The target was DNA transformation protein, from Gammaproteobacteria.

Target sequence: MSANQFANSLHDVFSTFGPIHLKRMFGGHGVFSQGKMFALVVSDQLYIKVDAGMKQALEERGYSPFTYVRQGKTIALSYMEAPEEIYDDPDDACDWARQAYAAALAGK

Starting nanobody, numbered sequentially: QLQLVESGGGLVQAGGSMRLSCAASGTSRIMPAGWHRQAPGKQRELVAKIIGRLTFYDDSVKGRFTISRDNTKNTVYLQMNSLKVEDTAVYYCAASLRGGGQKLYWGQGTQVTVSS

Modelled complex:
């Protein structure tokens, strides 16, 4: 599999939401719309920006936040594993992307 | 705890076909799942990956191999057609688990040997 093949597929996954831009960061890619990062990809796994309500809803479904290690300490960002319906239904992908984008604009 | 179990490997003549299976031991849904292979003296390489309805293939197997899922059996398959001697390797199933964070879970591997 060529490098970044999964990240590049997100142009199609989110096509009904709108154009996206990929930018290297966090050992992977940031996913941007209109200059605002609403999702990230690390190790071919998509995480979406969440507010508190989205976080609670996804945690109840068994999803986990994105974490990384800084100076021996685990840091959790306000990004959650993307729910599986994003990959199966473009309307679901759009709905989740809109919520993630709104969470990102709110300055979380 | 999630365990992945591969089956279906063995010996096959070049030009032949073989199907590998990867089943999760629990009832947890397999999220992104894929097949990797490691030939003697080489690094393990991704062969195919499935995420929902999306499939991805290494160029060396495209058109010959097909990855699929059966959600009712929580099982991922790799159909390998037109096998070549260079496909000889140990094939590993790998998957992400919902709630397992960024961790990949690996099977123990199954040997595929393609004879000329």
């Amino acid at each position: 599999m060529s490098a970044n093949q999964f990240a590049n597929s997100l142009h199609d996954v989110f096509s009904t939401f709108g154009p996206i831009h990929l930018k290297r960061m966090f050992g992977g890619h940031g996913v941007f719309s209109q200059g605002k990062m609403f999702a990230l990809v690390v190790s071919d796994q998509l995480y979406i920006k969440v507010d508190a309500g989205m976080k609670q809803a996804l945690e109840e479904r068994g999803y986990s936040p994105f974490t990384y290690v800084r100076q021996g300490k685990t840091i959790a960002l306000s990004y959650m594993e993307a729910p599986e319906e994003i990959y199966d239904d473009p309307d679901d992908a759009c709905d989740w992307a809109r919520q993630a984008y709104a969470a990102a604009l709110a300055g979380k | 705890q999630l365990q992945l179990v591969e089956s279906g490997g063995g010996l096959v003549q070049a030009g032949g076909s073989m199907r590998l299976s990867c089943a999760a031991s629990g009832t947890s849904r397999i999220m992104p799942a894929g097949w990797h292979r490691q030939a003697p003296g080489k690094q393990r390489e991704l062969v195919a990956k499935i995420i929902g309805r999306l499939t991805f293939y290494d160029d060396s197997v495209k058109g010959r191999f097909t990855i699929s899922r059966d959600n009712t059996k929580n099982t991922v398959y790799l159909q390998m057609n037109s096998l070549k001697v260079e496909d000889t390797a140990v094939y590993y199933c790998a998957a992400s688990l919902r709630g397992g964070g960024q961790k990949l879970y690996w099977g123990q591997g199954t040997q595929v040997t393609v004879s000329s």

All structures and binding changes described here were predicted by computation, not measured.

## Variant 1

Mutating binder Gly100 to Asn in CDR3 made predicted binding much stronger. The starting nanobody could not be placed reliably on the target, whereas Asn100 formed a backbone hydrogen bond with target Glu81. The side chain may therefore have helped indirectly, by restricting a flexible loop. This variant became the parent.

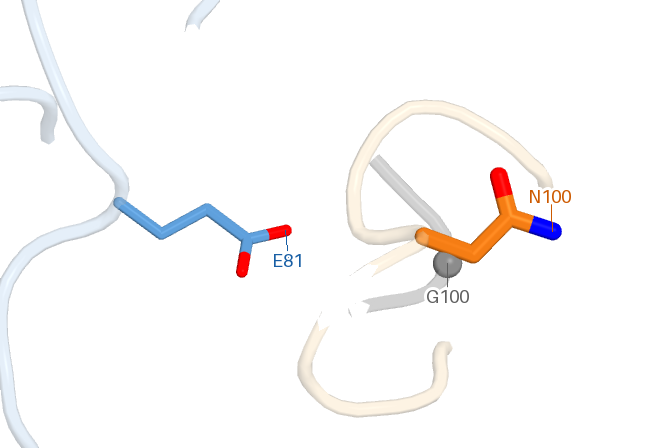
Gly100 to Asn beside target Glu81, with the old residue in gray, the new in orange and the target in blue. These views use one predicted model apiece and draw its polar contacts as dashes; a bond that most other predictions lack is treated as absent in the text.

## Variant 2

With Asp58 to Trp in CDR2, computed binding was essentially unchanged. A hydrogen bond to the backbone of target Met1 gave way to packing against that residue, possibly an even trade. The parent was retained.

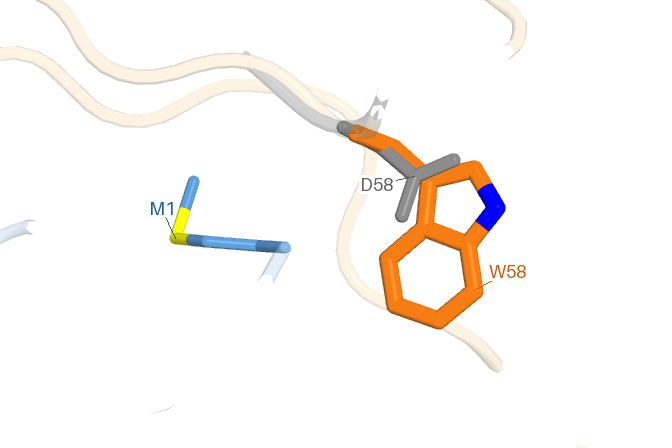
Asp58 to Trp beside target Met1.

## Variant 3

Gln102 to Pro in CDR3 strengthened the modelled interaction. Glutamine had rested against target Phe66 and hydrogen-bonded to Thr67, while proline lay against target Ser43. Losing these bonds did not explain the gain, which may have reflected a stiffer loop. The mutation was carried forward.

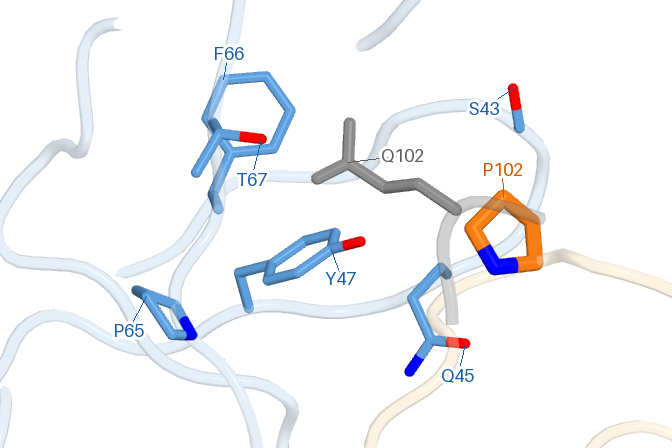
Gln102 to Pro with target Ser43, Phe66 and Thr67.

## Variant 4

When Leu54 to Ile and Phe56 to Tyr were combined in CDR2, computed binding went down sharply. Residue 54 moved from target Val13 to Ser9. Tyr56 stayed against target Gln5, Phe6 and Ser9 and added a hydrogen bond to Ser9, but lost Met1. Hydrogen bonds to target Asp88 and Tyr63 also disappeared elsewhere. Neither mutation could be blamed alone, and neither was kept.

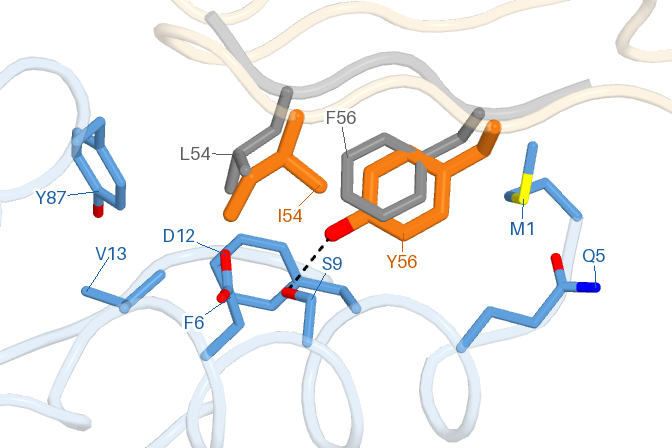
Leu54 to Ile and Phe56 to Tyr with target Met1, Gln5, Phe6, Ser9 and Val13.

## Variant 5

Pro32 to Tyr in CDR1 together with Leu97 to Pro in CDR3 gave much weaker predicted binding. Neither original residue engaged the target consistently, and of the replacements only Tyr32 grazed it, at Gln45. The contacts left the loss unexplained, and the pair was dropped.

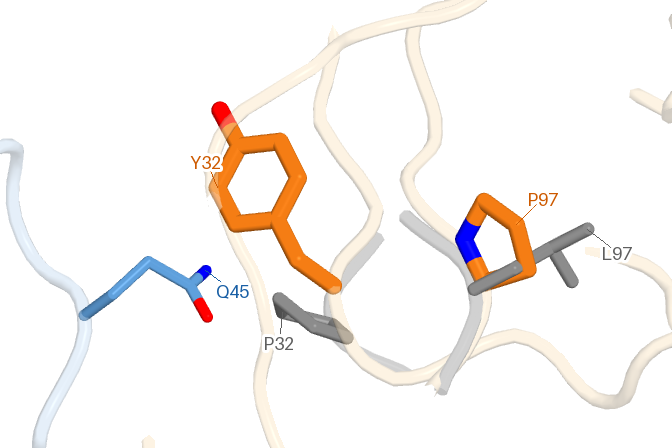
Pro32 to Tyr and Leu97 to Pro with target Gln45.

## Variant 6

After Gly101 to Val in CDR3, the modelled interaction got much weaker. Glycine's backbone hydrogen bond to target Glu81 was replaced by glancing contact with Gln45 and Glu81. This version of the loop may have accommodated a branched side chain poorly, and glycine stayed.

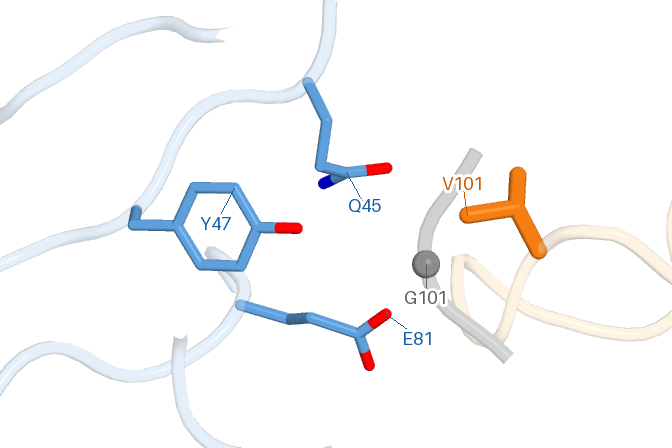
Gly101 to Val with target Gln45, Tyr47 and Glu81.

## Variant 7

Met31 to Ile in CDR1 left predicted binding about the same. Methionine had leaned on target Glu84, while isoleucine found no lasting partner. That contact was perhaps dispensable, or offset by new packing between binder Asp58 and target Met1. The parent was unchanged.

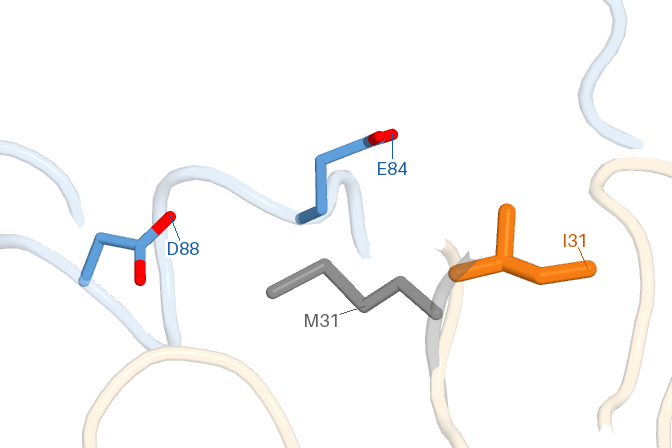
Met31 to Ile with target Glu84 and Asp88.

## Variant 8

Pro32 to Ser in CDR1 was paired with the reversion Pro102 to Gln in CDR3, and computed binding went up. Residue 102 left target Ser43 and regained its packing against Phe66 and hydrogen bonds to Thr67. Ser32 only brushed target Gln45, but binder Met31 moved from target Glu84 to Tyr63 and Glu81, and binder Lys49 settled against target Asp44.

This variant became the parent. It differed from variant 1 only by Ser32, suggesting that serine helped, perhaps by letting CDR1 adjust.

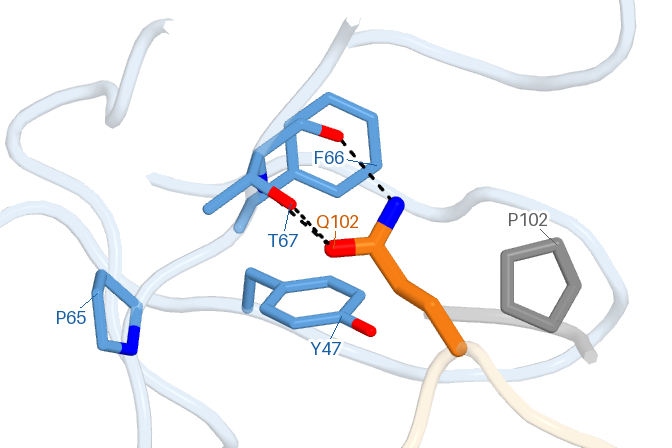
Pro102 to Gln with target Tyr47, Pro65, Phe66 and Thr67, the old binder superimposed on the new pose.

## Variant 9

Gly99 to Asn in CDR3 greatly weakened the modelled interaction. The glycine backbone had hydrogen-bonded to target Ser64, Glu81 and the backbone of Gly62, whereas asparagine merely skimmed this patch. Such a close approach probably left little room for a side chain. Glycine was retained.

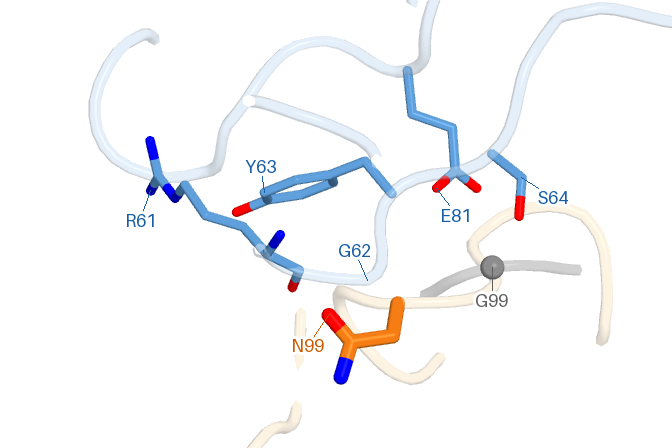
Gly99 to Asn with target Gly62, Tyr63, Ser64 and Glu81.

## Variant 10

With Lys49 to Val in CDR2, predicted binding was far weaker. Lysine had lain against target Asp44 and formed a salt bridge with it. The short, uncharged valine made only faint contact with target Met1, so the loss of reach and charge was a likely cause. The mutation was discarded.

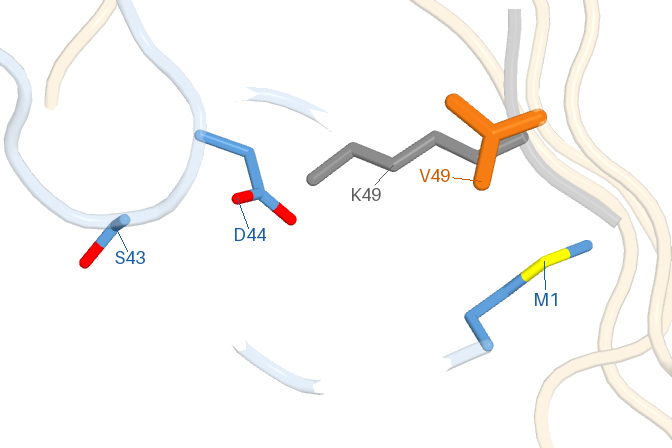
Lys49 to Val with target Met1, Ser43 and Asp44.

## Variant 11

Gly101 to Val was repeated on the current parent, and computed binding held roughly level. Valine now preserved the backbone hydrogen bond to target Glu81, added another to Gln45 and nestled against both, although binder Lys49 lost its salt bridge. The contrast with variant 6 suggested that tolerance depended on binder residue 32, 102 or both. The parent was kept.

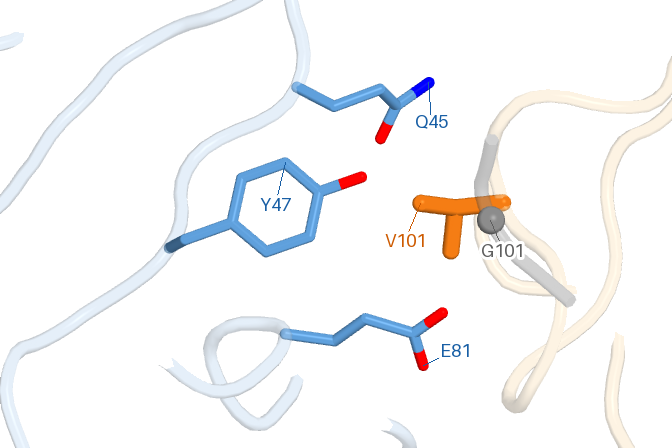
Gly101 to Val beside target Gln45, Tyr47 and Glu81.

## Variant 12

Mutating Arg98 to Trp in CDR3 sent computed binding down steeply. Arginine had hydrogen-bonded to target Tyr63 and the backbone of Arg61. Tryptophan instead lay across target Tyr63, Glu84 and Tyr87, and binder Gly99 lost its bond to target Gly62. The bulky ring may have displaced the neighboring backbone, and it was not adopted.

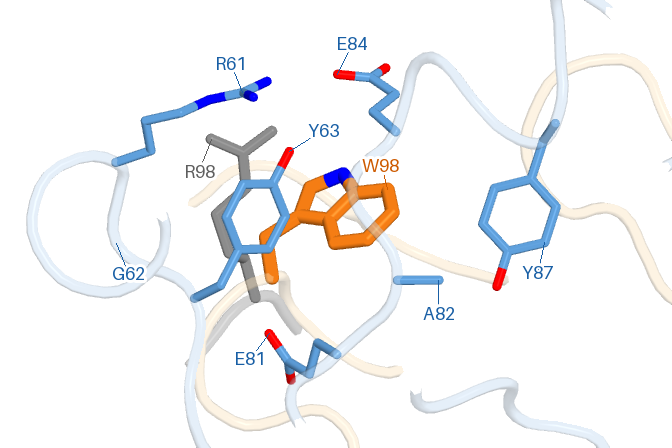
Arg98 to Trp with target Arg61, Gly62, Tyr63, Glu84 and Tyr87.

## Variant 13

Leu97 to Tyr plus Gly99 to Ala, both in CDR3, made predicted binding weaker. The pose shifted, and residue 97 lost its marginal contact with target Glu81. Ala99 exchanged glycine's hydrogen bonds for a backbone bond to target Glu84 and packing against Tyr87. This fitted a preference for Gly99, although the mutations were not separated. Both were dropped.

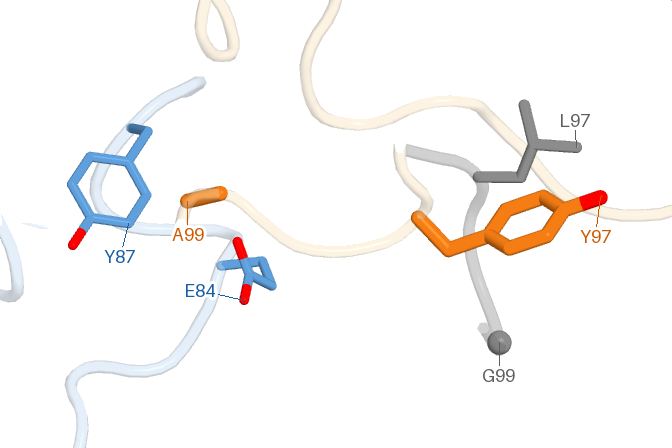
Leu97 to Tyr and Gly99 to Ala with target Glu84 and Tyr87, the old binder superimposed on the new pose.

## Variant 14

After Arg98 to Ile in CDR3, the modelled interaction was about as strong as before. Isoleucine gave up arginine's hydrogen bonds but sat against target Tyr63 and Glu84, while binder Arg29 took over bonding to the target Arg61 backbone. Unlike tryptophan, it spared the bonds of binder Gly99, which may explain the tolerance. The parent remained in place.

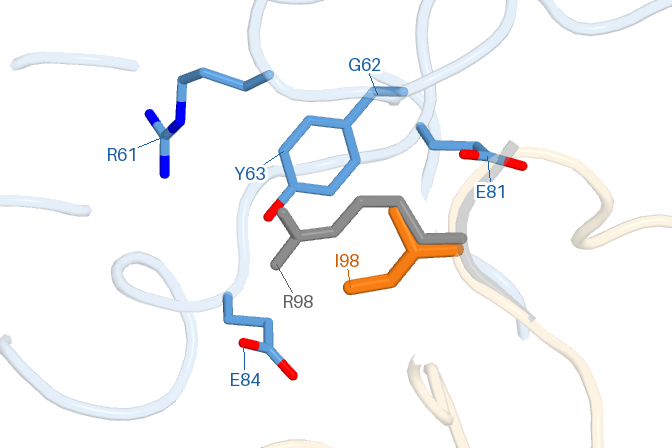
Arg98 to Ile with target Arg61, Tyr63 and Glu84.

## Variant 15

Gly101 to Lys in CDR3 made predicted binding much weaker. Lysine rested against target Gln45 and Glu81, but formed no salt bridge and lost the backbone hydrogen bond to Glu81. Binder Lys49 also parted from target Asp44. Since that also happened in variant 11, the missing backbone bond seemed the likelier cause. Glycine was kept.

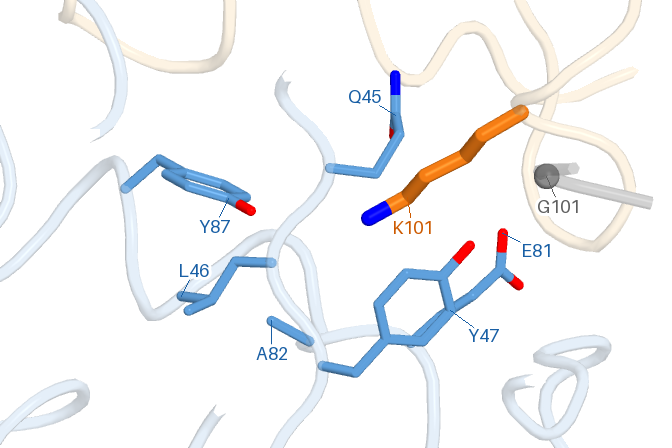
Gly101 to Lys with target Gln45, Tyr47 and Glu81.

## Variant 16

With Leu97 to Pro and Gln102 to Pro in CDR3, computed binding went down. Pro97 had no persistent target partner, Pro102 again traded target Phe66 and Thr67 for Ser43, and binder Lys49 lost its salt bridge. Pro102 had helped in variant 3, so the loss might have reflected Pro97, the Ser32 background or their combination. Neither mutation was retained.

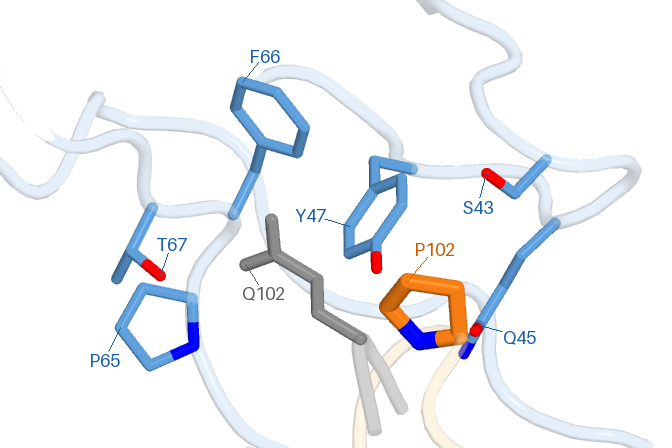
Gln102 to Pro beside target Ser43, Phe66 and Thr67.

## Final design and target preferences

Variant 8 was the best overall. It carried Pro32 to Ser and Gly100 to Asn, with a confidently modelled interface and much stronger predicted binding than the start.

Final sequence: QLQLVESGGGLVQAGGSMRLSCAASGTSRIMSAGWHRQAPGKQRELVAKIIGRLTFYDDSVKGRFTISRDNTKNTVYLQMNSLKVEDTAVYYCAASLRGNGQKLYWGQGTQVTVSS

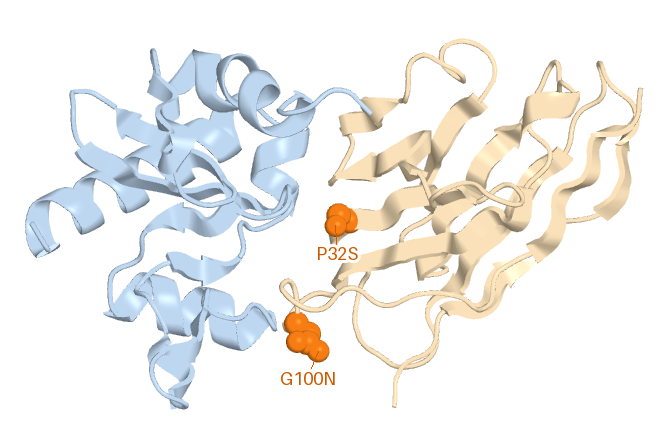
The final complex, with the target in pale blue, the binder in pale orange and the Ser32 and Asn100 side chains as orange spheres.

The predictions favored a CDR3 whose backbone at positions 99 to 101 hydrogen-bonded to target Glu81, with Gly99 also reaching target Gly62 and Ser64. Glycine suited positions 99 and 101, while asparagine outperformed it at 100. On either side, arginine or isoleucine at 98 covered target Tyr63, and polar Gln102 engaged target Phe66 and Thr67. In CDR1, serine was preferred to proline at 32 when Gln102 was present.

In CDR2, the predictions favored the long, positive Lys49 opposite target Asp44. Hydrophobic Ile51, Leu54 and Phe56 of the binder covered the surface around target Phe6 and Tyr87, though their individual contributions were not tested.

The predictions argued against a side chain at binder position 99, tryptophan at 98, valine at 49 and replacements at 101 that broke its backbone bond. They also disfavored Ile54 with Tyr56, and both combinations containing Pro97.